User: An exposed phenylalanine sits on a helix of my target, the divalent-cation tolerance protein CutA from Gammaproteobacteria. How does this 74-residue minibinder meet it?

Target: MNETITIFCTCPDEETAGRLAEGLVEARHAACVNILPGVRSVYRWEDRVERAREALMIIKTTSTHFFVIERWMAEHHPYDVPELVAVRAEHVSEPYLAWLRQSVSV

Starting binder: NREIRLLREVLRDLREARRYILENPEADEEARRRQQGRRGRDYSGPGFSEFTREQLIRRIGQVEEAIEELEAQQ

Predicted complex (target, then binder):
């Protein structure tokens, strides 16, 4: 079935996150996007440990929209390999679920 | 069905990217190289240019399955 998911995606800054979030909601690919500033990222790149300041997008949508969002991010996200990790919601309150499904349908 | 239409658009773009790699084999190697970096997006290839041939084949299958599941539920 088409389940509720939350997708975590990092961006280089709040401005980028805001632009992507507005685009996703306007296109009805996501019901809601929370943007958290001040993320400290630590990762290995080219065999070195790197540190960056980023913003985190928390994207609420349905599982079939993951593929749509992946395509959208491949086109619009500034990173060559953006972080795009989805988790399934075990439970969603009924009124919120109804709103979420309506927000991503036409 | 809007979801099915959107997934078919994704599938079209994935298939186009796969065809591009078939016609331009070095693009597969370039995709692997890009996966090691965070460079900006400045290339003339089709969408999904960051995906290798193997990744495109796998994702095509997943999207095809998602479409079939949605069609079966209508």
């Amino acid at each position: 079935m088409n389940e509720t998911i939350t997708i975590f995606c990092t961006c280089p800054d709040e401005e980028t996150a805001g632009r992507l979030a507005e685009g996703l909601v306007e296109a009805r690919h996501a019901a809601c996007v929370n943007i958290l500033p001040g993320v400290r990222s630590v990762y290995r790149w080219e065999d070195r440990v790197e540190r960056a300041r980023e913003a985190l997008m928390i994207i609420k949508t349905t599982s079939t929209h993951f593929f749509v969002i992946e395509r959208w991010m491949a086109e619009h996200h500034p990173y060559d390999v953006p972080e795009l990790v989805a988790v399934r919601a075990e439970h969603v309150s009924e009124p919120y679920l109804a709103w979420l499904r309506q927000s991503v349908s036409v | 069905n809007r979801e099915i239409r959107l997934l078919r658009e994704v599938l079209r773009d994935l298939r186009e990217a796969r065809r591009y790699i078939l016609e331009n084999p070095e693009a597969d190697e370039e995709a692997r190289r890009r996966q090691q970096g965070r460079r900006g997006r400045d290339y003339s290839g089709p969408g999904f240019s960051e995906f290798t041939r193997e990744q495109l084949i796998r994702r095509i299958g997943q999207v095809e399955e998602a479409i079939e599941e949605l069609e079966a539920q209508q």

Expert: Every structure and outcome here is computed, with nothing measured at the bench. That ring, Phe67, touches Leu7 on the binder's first helix and Arg59, Gln62 and Val63 on its third. Nearby, target Arg71 pairs with binder Glu9 and Asp13, while a long binder loop reaches toward target Asp80.

User: Suppose the first step introduces E3L and E50N into the binder. What happens to binding?

Expert: It likely improves. Glu3 hydrogen-bonds to target Thr64, whereas Leu3 packs against Thr64 and His65 and makes a backbone hydrogen bond with Val106. In the loop, Asn50 replaces an acid lying against target Asp80 and hydrogen-bonds to that residue's backbone. Added packing and relief of charge repulsion are both plausible causes. Both mutations carry forward in the incumbent, the best design so far.

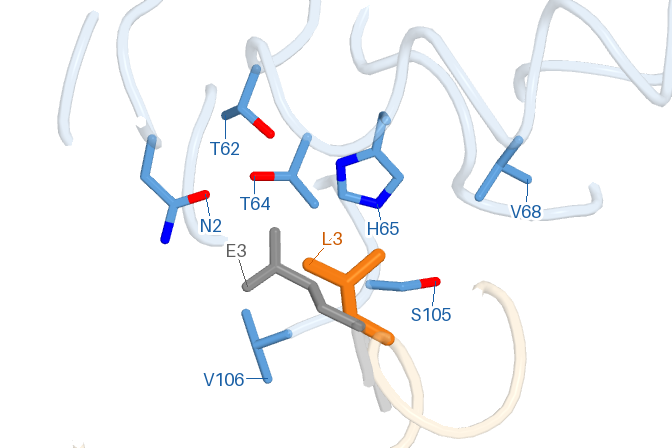
E3L near Thr64, His65 and Val106, with the old side chain gray, the new one orange and target residues blue. These views use one predicted model apiece and draw its polar contacts as dashes; only those that persist from model to model count as bonds in the text.

User: Up, down or flat after N50D and L70F?

Expert: Down, by prediction. Asp50 gives up the hydrogen bond and puts negative charge back beside target Asp80. Position 70, on the third helix, only grazes the target with either side chain. Repulsion is the likelier explanation, though the pair is not separated.

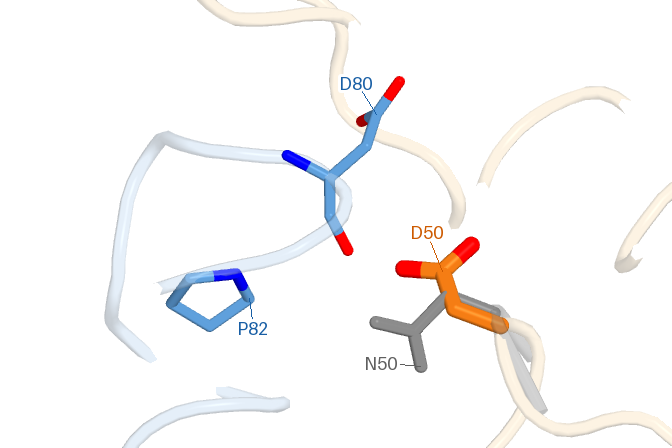
N50D beside target Asp80 and Pro82.

User: Before Q36W and F51K go on an order sheet, do they hurt binding?

Expert: Yes, predicted binding suffers badly. Gln36, on the second helix, only brushes target Trp45, while Phe51 in the loop rests against Glu70. Lysine might seem a natural partner for that acid, but the variant has no reliable placement on the target, so I cannot trace the damage to either mutation.

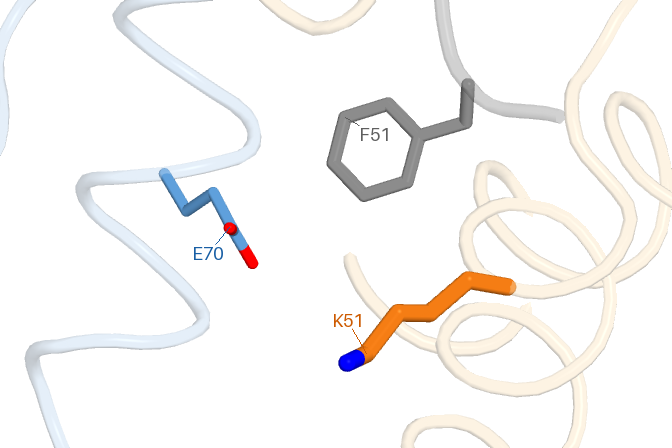
F51K near target Glu70, with the variant laid onto the earlier design's pose.

User: Would swapping in R38M and F48L be an upgrade?

Expert: More of a wash, as modelled, so the incumbent stays. Arg38 in the loop forms salt bridges with target Glu54 and Glu83, hydrogen-bonds to Thr10 and lies against Tyr43. Met38 keeps none of this. Leu48 packs against target Arg71 as Phe48 does. The contacts don't explain why losing so much at 38 costs so little.

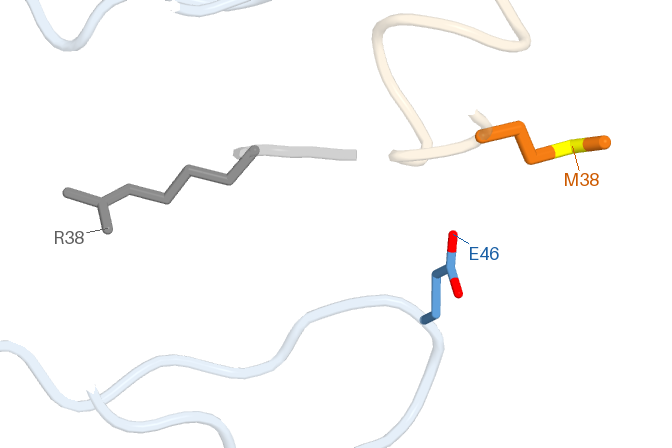
R38M near target Glu46, with the old binder laid onto the new pose.

User: Relative to the incumbent, is the L3A and N50W variant tighter or looser?

Expert: Looser, the prediction says. Ala3 hardly reaches target Thr64 and loses leucine's contacts with His65 and Val106. Trp50 keeps the hydrogen bond to the Asp80 backbone and adds packing on Ala74 and Asp80. I suspect the lost leucine, although the tryptophan's bulk could contribute.

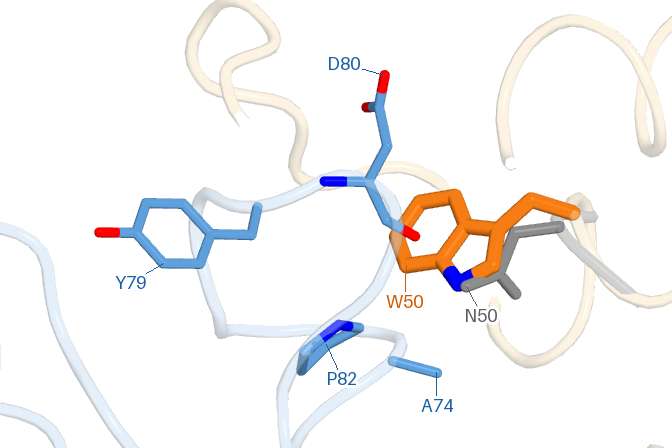
N50W among target Ala74, Tyr79, Asp80 and Pro82.

User: What would R41A alone do?

Expert: Probably very little. In this incumbent, loop residue Arg41 only skims target Pro78 and Asp80, and Ala41 makes no lasting contact. Binder Arg34 and Arg39 also lose some packing, without evident cost. This arginine side chain appears dispensable.

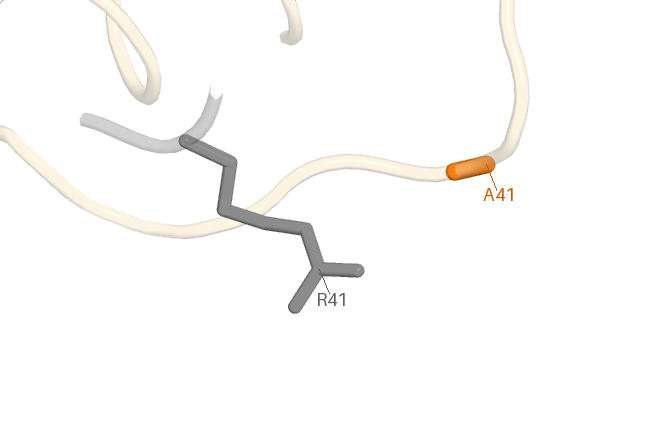
R41A with the old binder laid onto the new pose, and no target residue close enough to be drawn.

User: V10F with V63M: up, down or flat?

Expert: Sharply down in the prediction. Val10, on the first helix, sits against target Val68 and Arg71, and Val63, on the third, against Phe67. With both enlarged, no dependable pose emerges. Crowding where the helices meet is a reasonable guess, but neither mutation can be singled out.

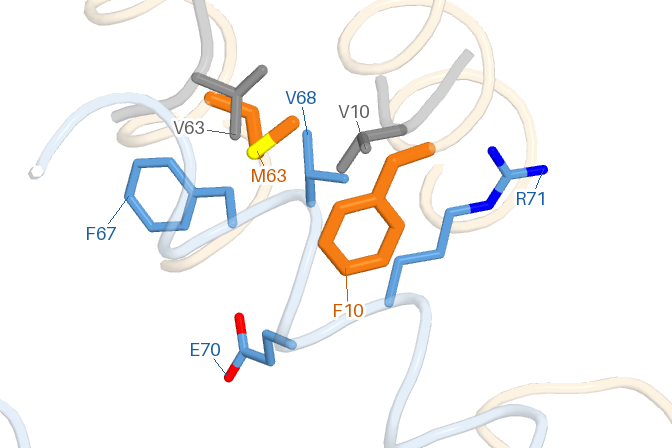
V10F and V63M around target Phe67, Val68, Glu70 and Arg71.

User: Do F48M and E69T hurt?

Expert: No, they are predicted to be essentially neutral. Met48 covers target Arg71 as phenylalanine and leucine do, suggesting that several hydrophobic shapes suit the arginine's long stem. Thr69, on the third helix, drops Glu69's contact with target Met1, which seems to matter little.

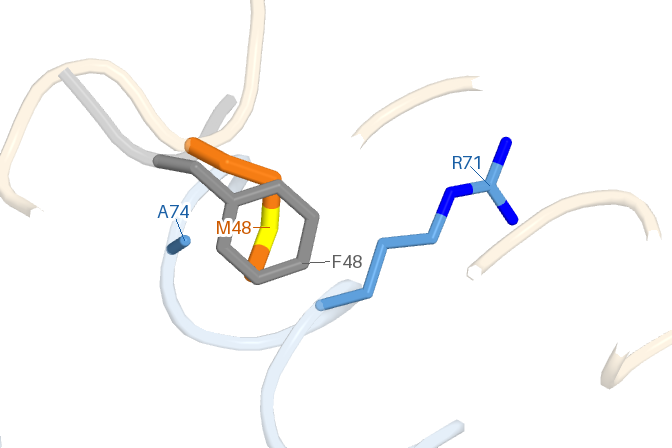
F48M beside target Arg71 and Ala74.

User: Are R41Y and A66M an upgrade?

Expert: No, expect much the same binding. Tyr41 stays at the fringe, just touching target Asp80. On the third helix, Met66 keeps alanine's contact with Phe67 and adds Thr64, but binder Leu7 shifts off those two residues onto Val68. The methionine may simply take over a surface already covered.

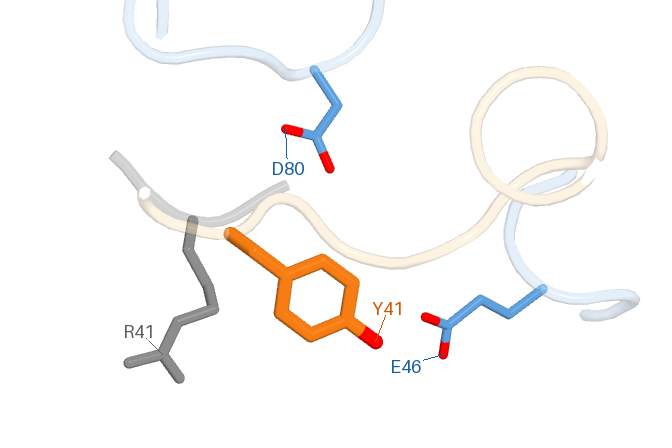
R41Y near target Glu46 and Asp80.

User: Is the L7F variant tighter or looser?

Expert: Much looser, as computed, and this step isolates one mutation. Leu7 packs against target Thr64 and Phe67. Phe7 touches both and Val68 too, while binder Arg2 loses a backbone hydrogen bond to Val106. I infer that the rigid ring fits poorly and disturbs the first helix's seating. Touching more residues need not mean fitting better.

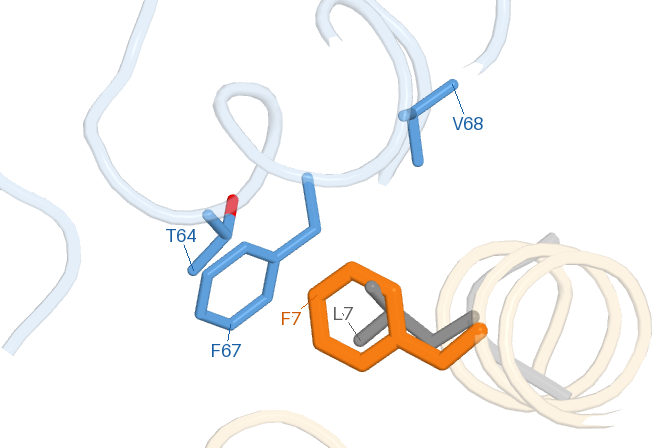
L7F against target Thr64, Phe67 and Val68.

User: Suppose R39K and F48L go in. What happens?

Expert: Probably little change. Loop residue Arg39 lies on target Tyr43 and Tyr79 and forms a salt bridge with Glu54, whereas Lys39 only skims Pro78 through Asp80. Leu48 this time just grazes Arg71 and Ala74. Binder Arg38 picks up the Tyr79 contact, perhaps compensating.

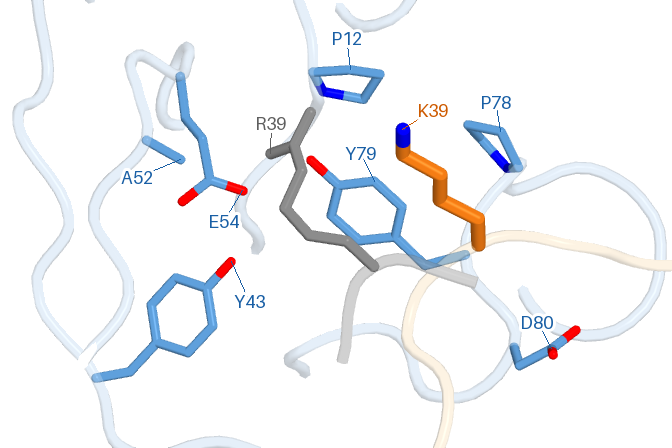
R39K with target Tyr43, Glu54, Pro78, Tyr79 and Asp80.

User: Up, down or flat with V10A and F51Y?

Expert: Predicted binding goes down. Ala10 still touches target Arg71 but no longer reaches Val68. Tyr51 keeps the ring against Glu70 and adds a hydrogen bond to it. A gap left by the smaller residue at 10 is a plausible cause, though the tyrosine is not cleared.

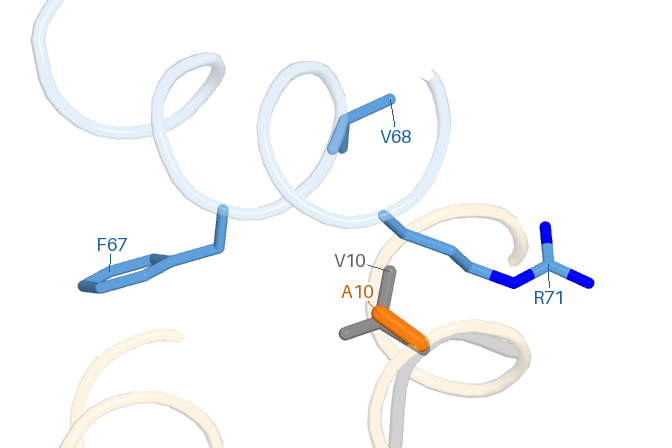
V10A facing target Phe67, Val68 and Arg71.

User: Would Y43M and Q62R harm binding?

Expert: Yes, it is expected to suffer. The binder's loop residue Tyr43 lightly touches target His77, Pro78 and Asp80, and Met43 brushes only Asp80. Arg62 packs on Phe67 just as Gln62 does. Binder Asp13 ends up near the like-charged target Glu75, but these small shifts offer no clear explanation.

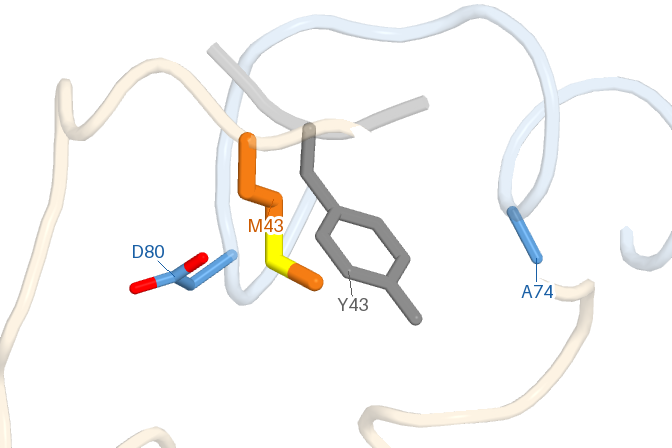
Y43M near target Ala74 and Asp80.

User: Is swapping in L6I and V10A an upgrade?

Expert: No, a large predicted downgrade. Ile6 keeps leucine's contacts with target His29 and Val68, while Ala10 again loses Val68. Binder Arg2 forfeits hydrogen bonds to Ala27 and Ser105 and approaches the positive Arg28. Both variants with Ala10 fare worse, which casts suspicion on it. Isoleucine's branching next to the backbone may further unsettle this helix.

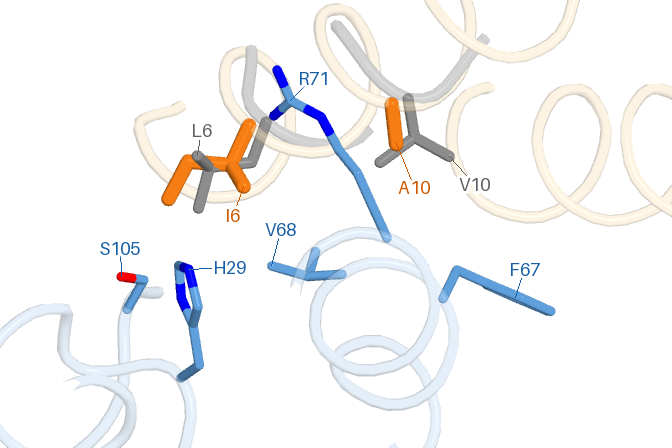
L6I and V10A among target His29, Phe67, Val68, Arg71 and Ser105.

User: Tighter or looser with G40N?

Expert: Neither, since predicted affinity stays near the incumbent's. Gly40, in the loop, has only glancing contact with target Pro78 and Asp80. Asn40 adds an equally faint touch on Tyr79, so the side chain seems to find room but no real partner.

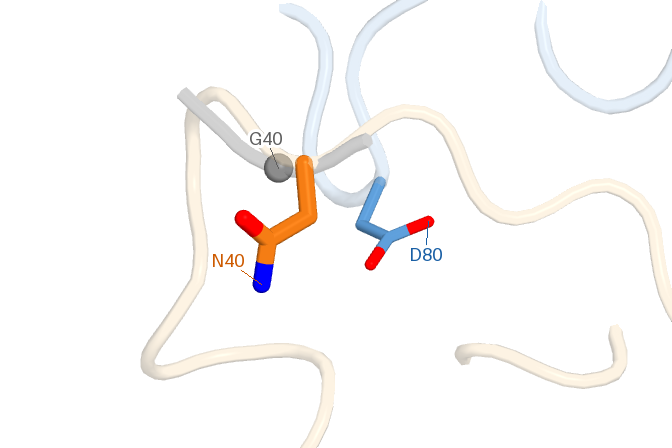
G40N beside target Asp80.

User: What happens if G40N and G45L are introduced together?

Expert: Binding likely improves. Asn40 still only grazes target Pro78 and Asp80, and position 45 has no lasting contact as glycine or leucine. Elsewhere in the loop, Arg39 gains a backbone hydrogen bond with target Asp80, and Arg41 bonds to the backbone of Glu75. Since G40N alone is flat, G45L seems responsible, by itself or with Asn40, perhaps by restricting the loop to a useful shape. Both join the incumbent.

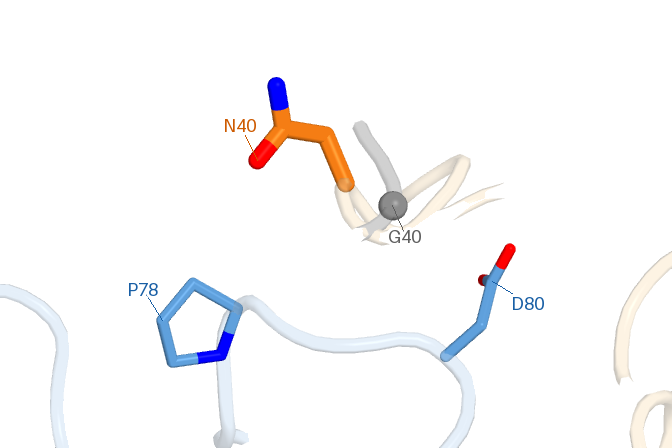
G40N next to target Pro78 and Asp80.

User: R41K and R59F: up, down or flat?

Expert: Far down, by prediction. Arg41 now hydrogen-bonds to the backbones of target Ala74, Glu75 and Pro78, and Lys41 loses the Glu75 bond. On the third helix, Phe59 keeps arginine's packing on Phe67 but cannot form its salt bridge with Glu70. Given the earlier tolerance at 41, I suspect R59F, with the caveat that the loop has since changed.

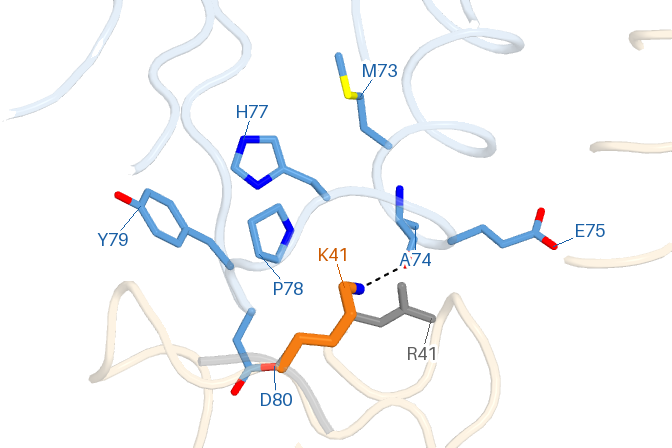
R41K beside target Ala74, Glu75, His77 and Pro78.

User: Does G47L hurt binding?

Expert: No, it is predicted to help. Gly47, in the loop, offers only a backbone hydrogen bond to target Glu75. Leu47 packs across Arg71, Ala74 and Glu75, probably covering the nonpolar parts of that helix face. Binder Arg34 gains a salt bridge with Asp80 and Asp13 moves clear of Glu75, although Glu9 loses its bridge to Arg71. G47L joins the incumbent.

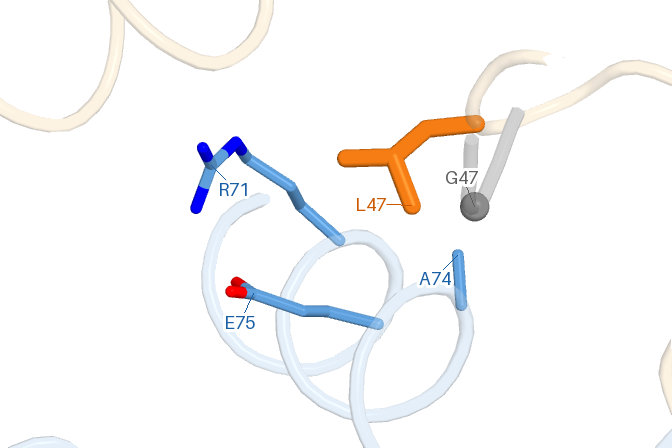
G47L against target Arg71, Ala74 and Glu75.

User: Would R41A with Y43R be an upgrade?

Expert: A wash, as modelled, so neither is kept. Ala41 retains the backbone hydrogen bond with target Pro78 but loses those to Ala74 and Glu75. Binder Arg43, replacing a loosely touching tyrosine, bonds to the backbones of Glu75 and His77. One arginine may be standing in for the other at the target helix's end.

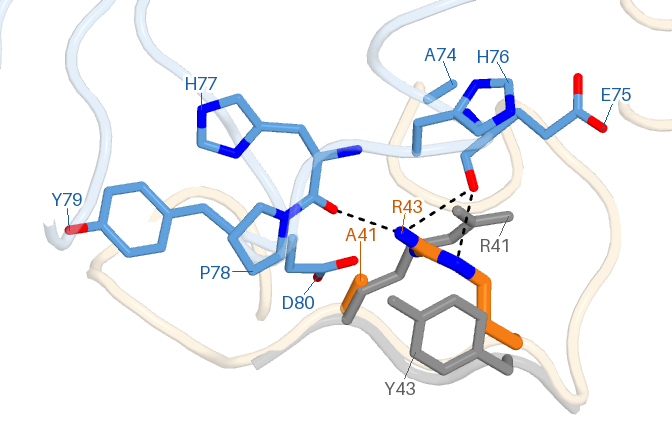
R41A and Y43R alongside target Ala74 through Asp80.

User: Which design is best overall?

Expert: The one carrying E3L, G40N, G45L, G47L and E50N. It has a confidently modelled interface and is predicted to bind far better than the start.

Final binder: NRLIRLLREVLRDLREARRYILENPEADEEARRRQQGRRNRDYSLPLFSNFTREQLIRRIGQVEEAIEELEAQQ

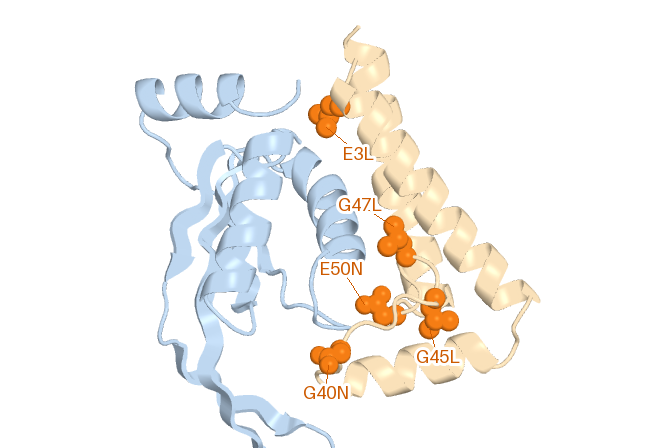
The whole final complex, with the target pale blue, the binder pale orange and side chains that differ from the start as orange spheres.

User: So what does this target want from a binder?

Expert: The predictions favor close-fitting aliphatic side chains along the binder's first helix: Leu3 on target Thr64 and His65, Leu6 on His29 and Val68, Leu7 on Thr64 and Phe67, and Val10 on Phe67, Val68 and Arg71. Binder Asp13 pairs with Arg71. From the third helix, Arg59, Gln62 and Val63 surround Phe67, with Arg59 also bridging to Glu70.

In the loop, they favor leucine at 47 over target Arg71, Ala74 and Glu75, a hydrophobic residue at 48, and neutral asparagine at 50 beside Asp80, with Phe51 retained against Glu70. Leu45, alongside Asn40, appears to help indirectly. Positions 38, 39 and 41 tolerate substitution despite their polar contacts.

The clearest thing to avoid is phenylalanine at 7. On evidence from paired mutations, the predictions also discourage shrinking 3 or 10, enlarging 10 and 63 together, placing an acid at 50, and giving up the positive charge at 59.